Side chains at the interface of a minibinder and a glutathione transferase

The surface this binder covers, on a glutathione transferase from Gammaproteobacteria, consists of a helix, a neighbouring loop and a short stretch of strand. The helix begins with a cluster of glutamates and continues with small and nonpolar residues, while the loop is largely polar. The binder is an 85-residue helical miniprotein that lays its second and third helices against this patch.

Target sequence: MLQGLNHLTLAVSDLASSLAFYQQLPGMRLHASWDSGAYLSCGALWLCLSLDEQRRKTPPQESDYTHYAFSVAEEEFAGVVALLAQAGAEVWKDNRSEGASYYFLDPDGHKLELHVGNLAQRLAACRERPYKGMVFFD

Starting binder sequence: QTLEELIQRVRELIQELEQEAEAEEARIRGDSPADRRRRKRVPGDRRLIRHLRQELAEGGVSERLARALIRALEKNIAEVRAAAQ

The two are predicted to dock like this:
């Protein structure tokens, strides 16, 4: 039985810049670093940064919808948004989905999100206002 | 307080922060340490304002979220005012 996502690895062009970016986020903790990478935690998530010096920042319009969402408590959402806005993080999408969300880029253009809520809350909202062709499985 | 009153308070605080950001921008004269802080702070506050106005326009702001927005905005305004001394 699969037990969940064990870790997420992001390729980064400049390890120092990415470490500075991610360590500003509440809940991120650096555990190890070396010449070509770092291991951080965010709650239960193991986040790996892997140096790729030839990587260029991906413009948001040149990548698909693939993104990664970090959970944030409703009472903490505004503070983390303020922190990201002050840090100058680029926004790649305005939220139109259930639950508060903030869609931002890391230094390499990885698409990220802060989200308030969980799958159960999303499904409850969708049962009241389903998407076109939506089917539910119990 | 009703949710409508809380949302109105959020709108008022957004406007107040916008006024503070405009005042801070107007104080920029050169490249002092204070001017460098203003050049970072002002765009950050404007990005925050833009996002919060979008959240309010989409609707669905809960009472708990509105109270958190009020706390964050009040803190931000106090920090701008303290830095201006």
């Amino acid at each position: 039985m699969l037990q969940g996502l064990n870790h997420l690895t992001l390729a980064v062009s400049d390890l120092a810049s990415s470490l500075a970016f991610y360590q500003q986020l509440p809940g991120m903790r650096l555990h190890a670093s070396w010449d070509s990478g770092a291991y951080l935690s965010c709650g239960a998530l193991w986040l790996c940064l892997s140096l790729d010096e030839q990587r260029r920042k991906t413009p948001p319009q040149e990548s698909d919808y693939t993104h990664y969402a970090f959970s944030v408590a409703e009472e903490e959402f505004a503070g983390v948004v303020a922190l990201l806005a002050q840090a100058g993080a680029e926004v790649w999408k305005d939220n139109r989905s259930e639950g508060a969300s903030y869609y931002f880029l890391d230094p390499d253009g990885h698409k990220l999100e802060l989200h308030v809520g969980n799958l159960a809350q999303r499904l409850a909202a969708c049962r009241e206002r389903p998407y076109k062709g939506m089917v539910f499985f119990d | 307080q009703t949710l409508e009153e809380l949302i109105q308070r959020v709108r008022e605080l957004i406007q107040e922060l916008e006024q503070e950001a405009e005042a801070e921008e107007a104080r920029i004269r050169g490249d002092s340490p204070a001017d460098r802080r203003r050049r970072k702070r002002v765009p950050g506050d404007r990005r925050l304002i833009r996002h919060l106005r979008q959240e309010l326009a989409e609707g669905g702001v809960s009472e708990r979220l509105a109270r958190a927005l009020i706390r964050a905005l009040e803190k931000n305004i106090a920090e701008v005012r303290a830095a201006a001394q």

All structures and effects here come from computational prediction, and none has been confirmed by experiment.

On the binder's second helix, D45 hydrogen bonds to target Q86, R47 and L48 rest against the target helix, and H51 meets target V81 and Y102. Binder R50 and Q54 reach D94 in the target loop. Further along, binder S62, R64 and L65 gather around target E74, and A68, L69 and A72 face target E75 and A78. Each design is compared with the working design, the best so far, which at first is the starting sequence.

D45N, in the binder's second helix, is predicted to weaken binding. The aspartate hydrogen bonds to target Q86, whereas the asparagine variant cannot be placed reliably on the target. A charged carboxylate is usually a better hydrogen bond acceptor than a neutral amide, which may account for the difference. D45 stays.

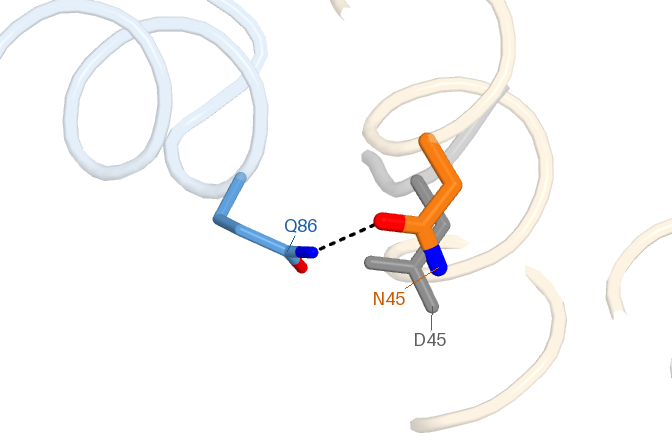
Binder substitution D45N beside target Q86, with the old side chain in gray, the new one in orange and the target in blue. Here and below, any dashes link polar atoms that lie close in one sampled model; only those that persist from model to model count as bonds in the text.

With E58R, near the end of the same helix, predicted affinity is much higher. The glutamate only grazes target N95 and R96, while the arginine settles against N95. Binder E55 also gains contact with target A100 and a hydrogen bond to the backbone of S101, although binder L69 loses its hold on target A78. The target loop carries the acidic D94 and E98, so a positive side chain plausibly suits it better than a negative one. This becomes the working design.

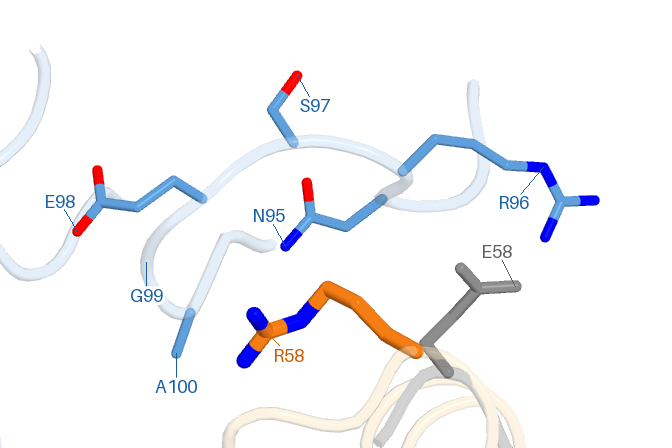
Binder substitution E58R and the target loop from N95 to A100.

The R58Q design is expected to be a weaker binder. Glutamine trades the arginine's contact with target N95 for contact with R96 and hydrogen bonds to the backbone of R96 and S97. New hydrogen bonds on an exposed loop need not be a gain, because they replace bonds to water. Here they apparently fail to make up for the charge or reach of arginine, so R58 is kept.

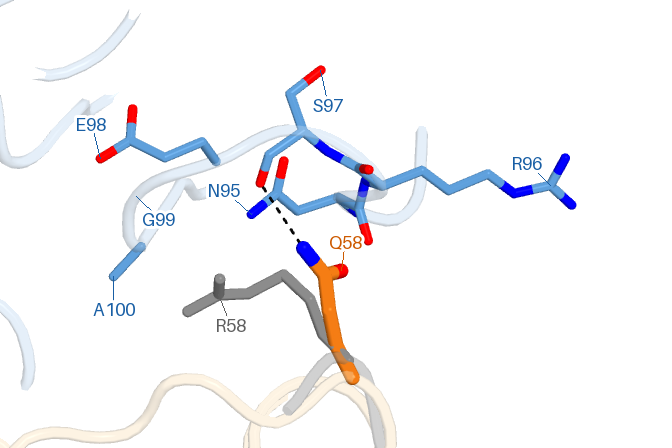
Binder substitution R58Q with target residues N95 to A100.

R41H, earlier in the second helix, leaves predicted affinity about the same. Arginine just brushes target Q86, whereas histidine hydrogen bonds to it through both backbone and side chain, and binder L69 regains contact with target A78. These added contacts bring no evident benefit, and the substitution is not carried forward.

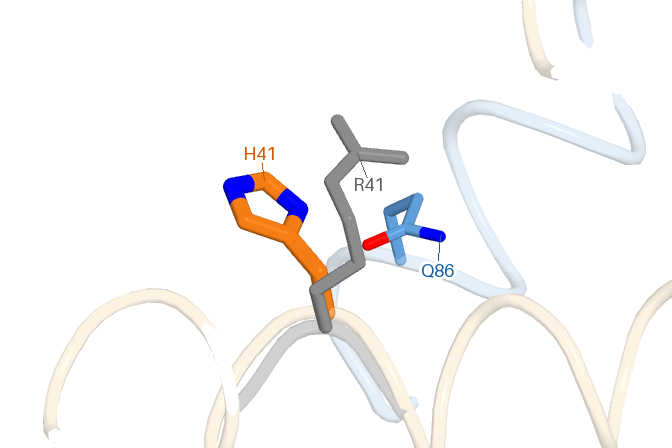
Binder substitution R41H next to target Q86.

In the third helix, N76T is predicted to weaken binding greatly. Asparagine lies at the fringe of target A82 and Q86, and threonine keeps only the faint contact with A82. Elsewhere, binder R64 loses its salt bridge to target E74, while L69 regains target A78. Threonine branches close to the backbone and might disturb how the helix sits, but these modest changes do not fully explain so large an effect. N76 remains.

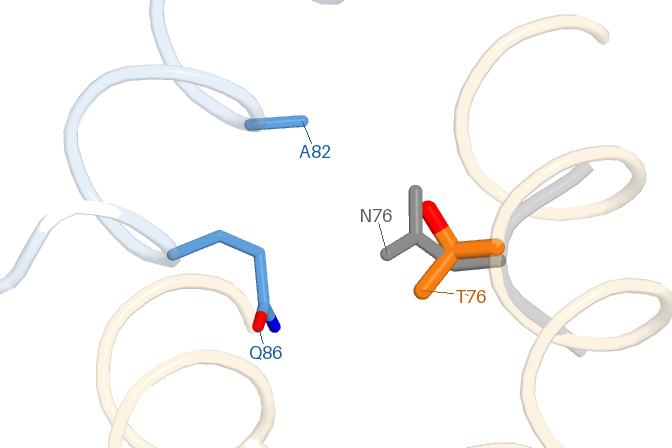
Binder substitution N76T with target A82 and Q86.

Predicted affinity is lower with E55L, in the second helix. The glutamate lies against target F77 and A100 and hydrogen bonds to the backbone of S101. Leucine has no side-chain group able to form that bond, and it only skims F77. In this design, a more hydrophobic residue seems to give up the glutamate's contacts without finding a close fit of its own. The working design keeps E55.

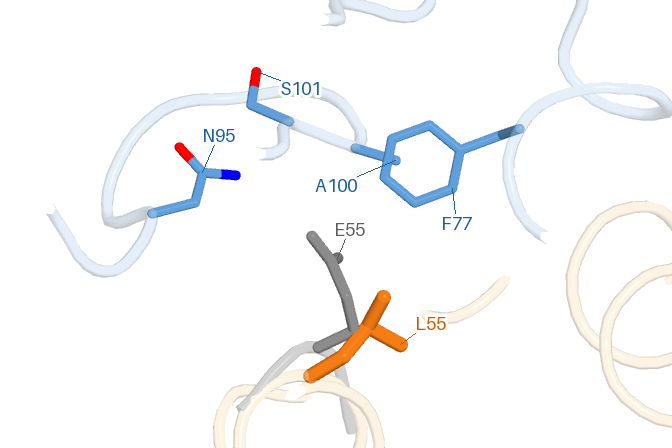
Binder substitution E55L among target F77, N95, A100 and S101.

A68F, in the third helix, is expected to make a far weaker binder. Alanine sits against target E75, and with phenylalanine the prediction yields no dependable arrangement of the complex. The likely reason is space: where two helices approach closely enough for a methyl group to touch, an aromatic ring can force them apart. The substitution is dropped.

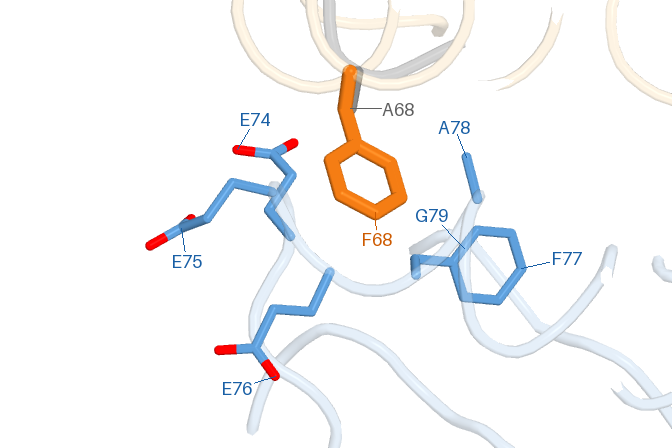
Binder substitution A68F, with the variant laid onto the earlier design's pose, beside target residues E74 to G79.

One turn along, R71W also gives much lower predicted affinity. The arginine makes only glancing contact with target E75, and the tryptophan variant has no reliable placement. Arginine may complement the target's glutamate cluster even without close contact, since charges attract over a distance, or tryptophan may simply be too bulky. The contacts cannot separate these explanations. R71 is retained.

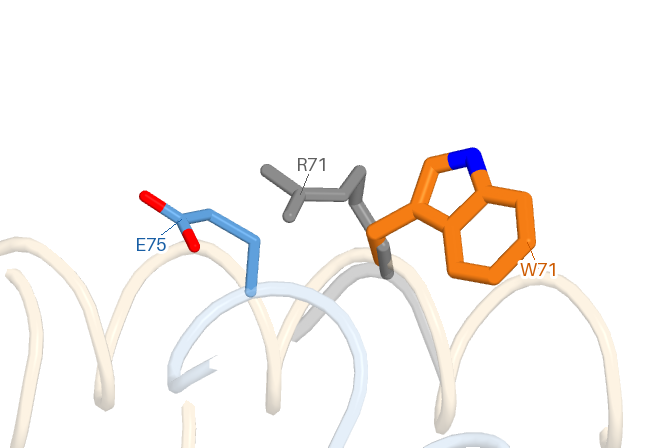
Binder substitution R71W near target E75.

A68S is predicted to strengthen binding. Serine preserves the alanine's contact with target E75 and adds hydrogen bonds to the backbone of E75 and A78, while binder L65 now reaches target A100. Taken with A68F, this suggests a tight site that has room for a hydroxyl group but not for a ring. S68 joins R58 in the working design.

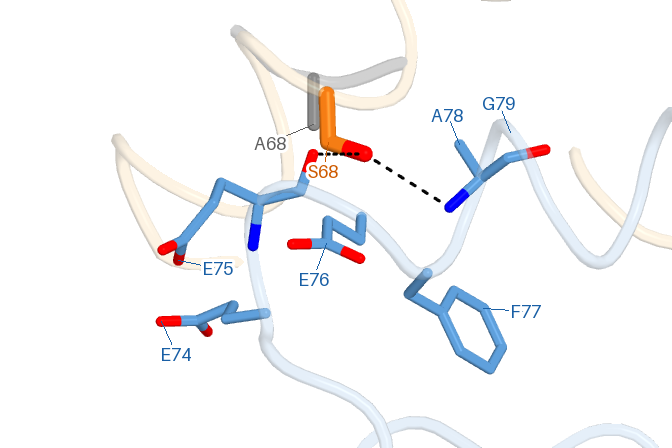
Binder substitution A68S against the target helix from E74 to G79.

At the next position, L69M raises predicted affinity. Leucine has only marginal contact with target A78 in the working design, and methionine rests against it. Binder H51 gains contact with target F77 and the backbone of binder R41 hydrogen bonds to target Q86, although S68 loses its bond to the target E75 backbone. Methionine is unbranched and flexible, so it can probably follow a surface that leucine fits less well. M69 is carried forward with R58 and S68.

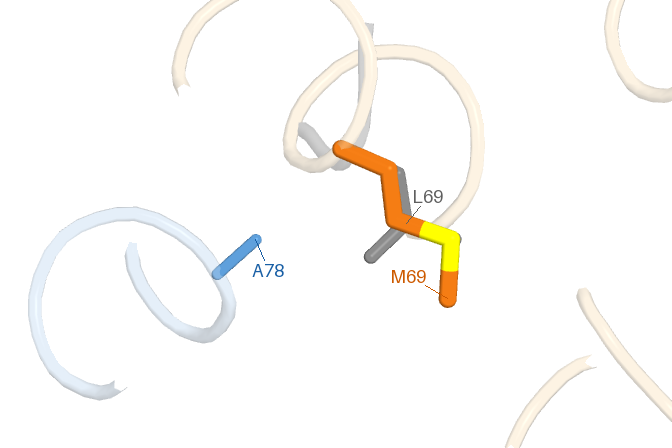
Binder substitution L69M facing target A78.

The G44F design is expected to be a much weaker binder. This glycine in the second helix lies just within reach of target A85 and Q86, yet phenylalanine finds no lasting contact there. Binder R41 and D45 lose their hydrogen bonds to target Q86, and R47 shifts its hydrogen bond from the backbone of target A85 to that of A89. New contacts of binder D45 with target A85 and binder L48 with target V81 do not compensate. The ring appears to displace this part of the helix, and G44 stays.

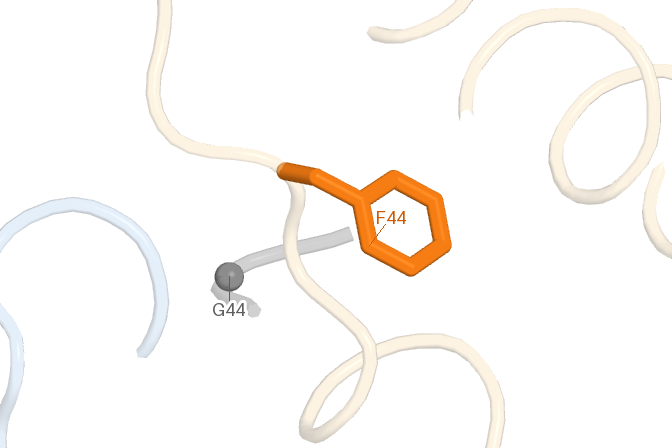
Binder substitution G44F, with the old binder laid onto the new pose and no target residue close enough to be drawn.

E55I leaves predicted binding essentially unchanged. The glutamate now hydrogen bonds to target N95 and the S101 backbone and touches A100, whereas isoleucine only grazes F77. Binder R58 exchanges its contact with target N95 for a bond to the R96 backbone, and S68 regains its bond to the target E75 backbone. Binder R41 and H51 lose their links to target Q86 and F77, respectively. The contrast with E55L could reflect either side-chain shape or the presence of S68 and M69, so glutamate is not indispensable in every setting. With no gain, E55 is kept.

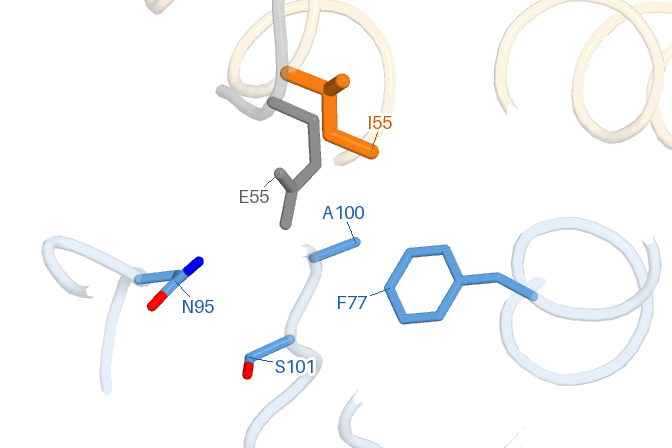
Binder substitution E55I with target F77, N95, A100 and S101.

Reversing a charge with R41E makes little difference to predicted affinity. Both residues hydrogen bond to target Q86 through their backbone, an interaction that needs no particular side chain. Together with R41H, this points to a tolerant position. The working design retains R41.

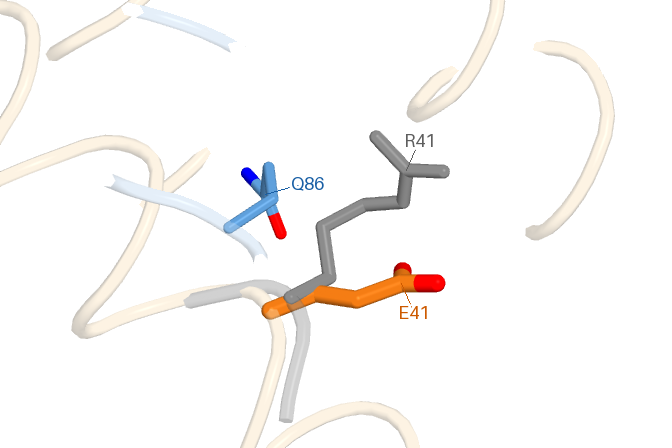
Binder substitution R41E beside target Q86.

The Q54A design is expected to bind about as well as the working design. Glutamine, in the second helix, touches and hydrogen bonds to target D94, while alanine has no consistent partner. Contacts of binder R41 with target Q86, H51 with F77 and R58 with R96 also disappear. The glutamine's bond may be worth little because it competes with water, or because binder R50 already pairs with D94. The substitution is not adopted.

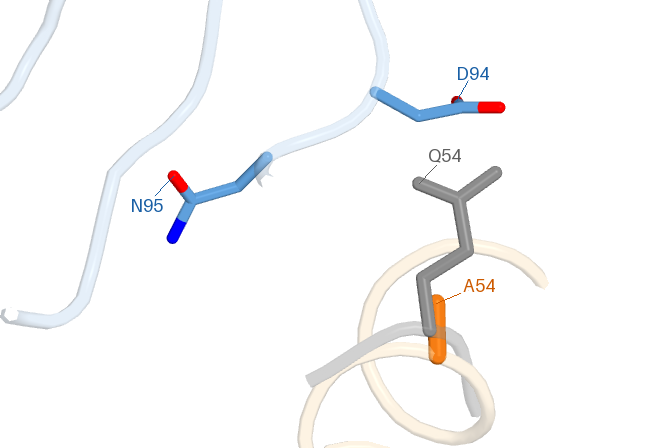
Binder substitution Q54A with target D94 and N95.

K75F, in the third helix, has no appreciable effect on predicted binding. Neither lysine nor phenylalanine keeps in touch with the target, and the loss of binder R41's bond to target Q86 and R58's contact with target R96 carries no evident cost. A large hydrophobic group presumably offers little when there is no surface to bury it against. K75 stays.

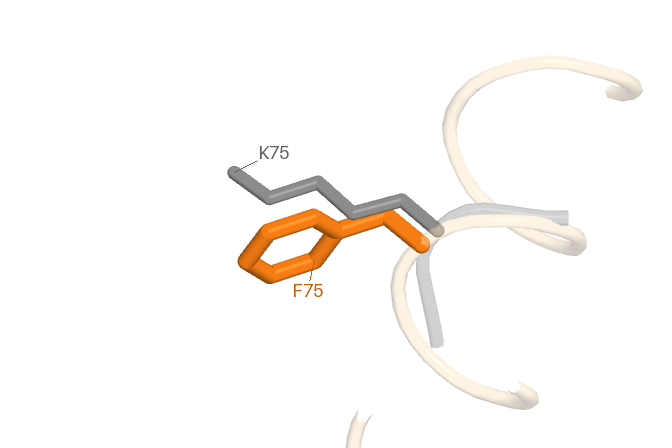
Binder substitution K75F, with no target residue near enough to be drawn.

L65Q, near the start of the third helix, is predicted to weaken binding. Leucine spans target E74, F77 and A100, and glutamine holds on to E74 alone. Binder H51 loses a hydrogen bond to the target S101 backbone, R41 loses its bond to target Q86, and Q54 no longer rests against target D94. New bonds from binder R58 and S68 to the backbone of target G99 and E75 do not offset this. A polar amide probably suits the nonpolar F77 and A100 less well than leucine does, so L65 is kept.

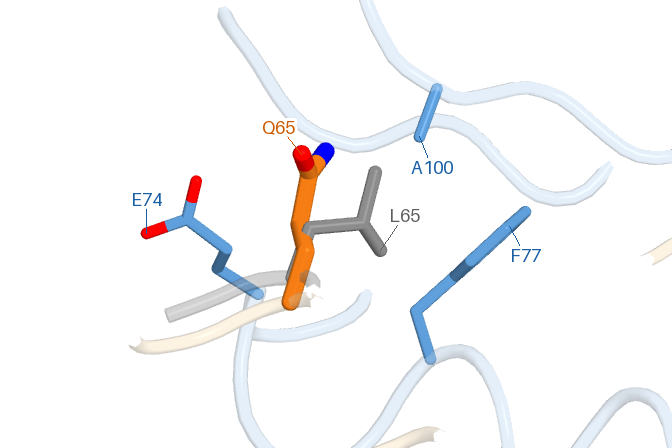
Binder substitution L65Q among target E74, F77 and A100.

The best design overall is E58R+A68S+L69M. It is expected to be a much stronger binder than the starting sequence, and its interface is modelled with confidence.

Final binder sequence: QTLEELIQRVRELIQELEQEAEAEEARIRGDSPADRRRRKRVPGDRRLIRHLRQELARGGVSERLARSMIRALEKNIAEVRAAAQ

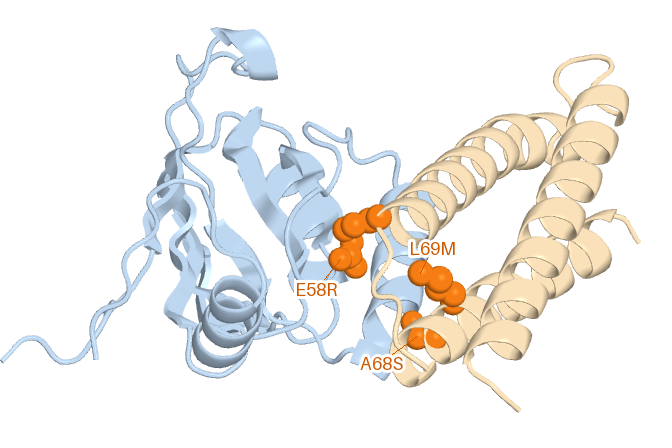
The whole final complex, with the target in pale blue, the binder in pale orange and the side chains changed by E58R+A68S+L69M as orange spheres.

Against this target, the predictions favor a close fit along the helix and a positive side chain beside the loop. On the binder, that means arginine at 58 for target N95 to S97, nonpolar leucine at 65 for target F77 and A100, a small hydrogen-bonding serine at 68 for target E75 and A78, and flexible methionine at 69 against A78. Near target Q86, they favor keeping binder G44, D45 and N76, and near target E75, binder R71. Binder R47, L48, R50, H51, S62, R64 and A72 complete the modelled interface, though their side-chain preferences are untested.

Binder positions 41, 54 and 75 tolerate the substitutions tried, and glutamate is a reasonable choice at 55, where neither hydrophobic replacement improves predicted binding. The predictions argue against glutamate or glutamine at 58, an amide at 45 or 65, threonine at 76, and large aromatic side chains at 44, 68 and 71.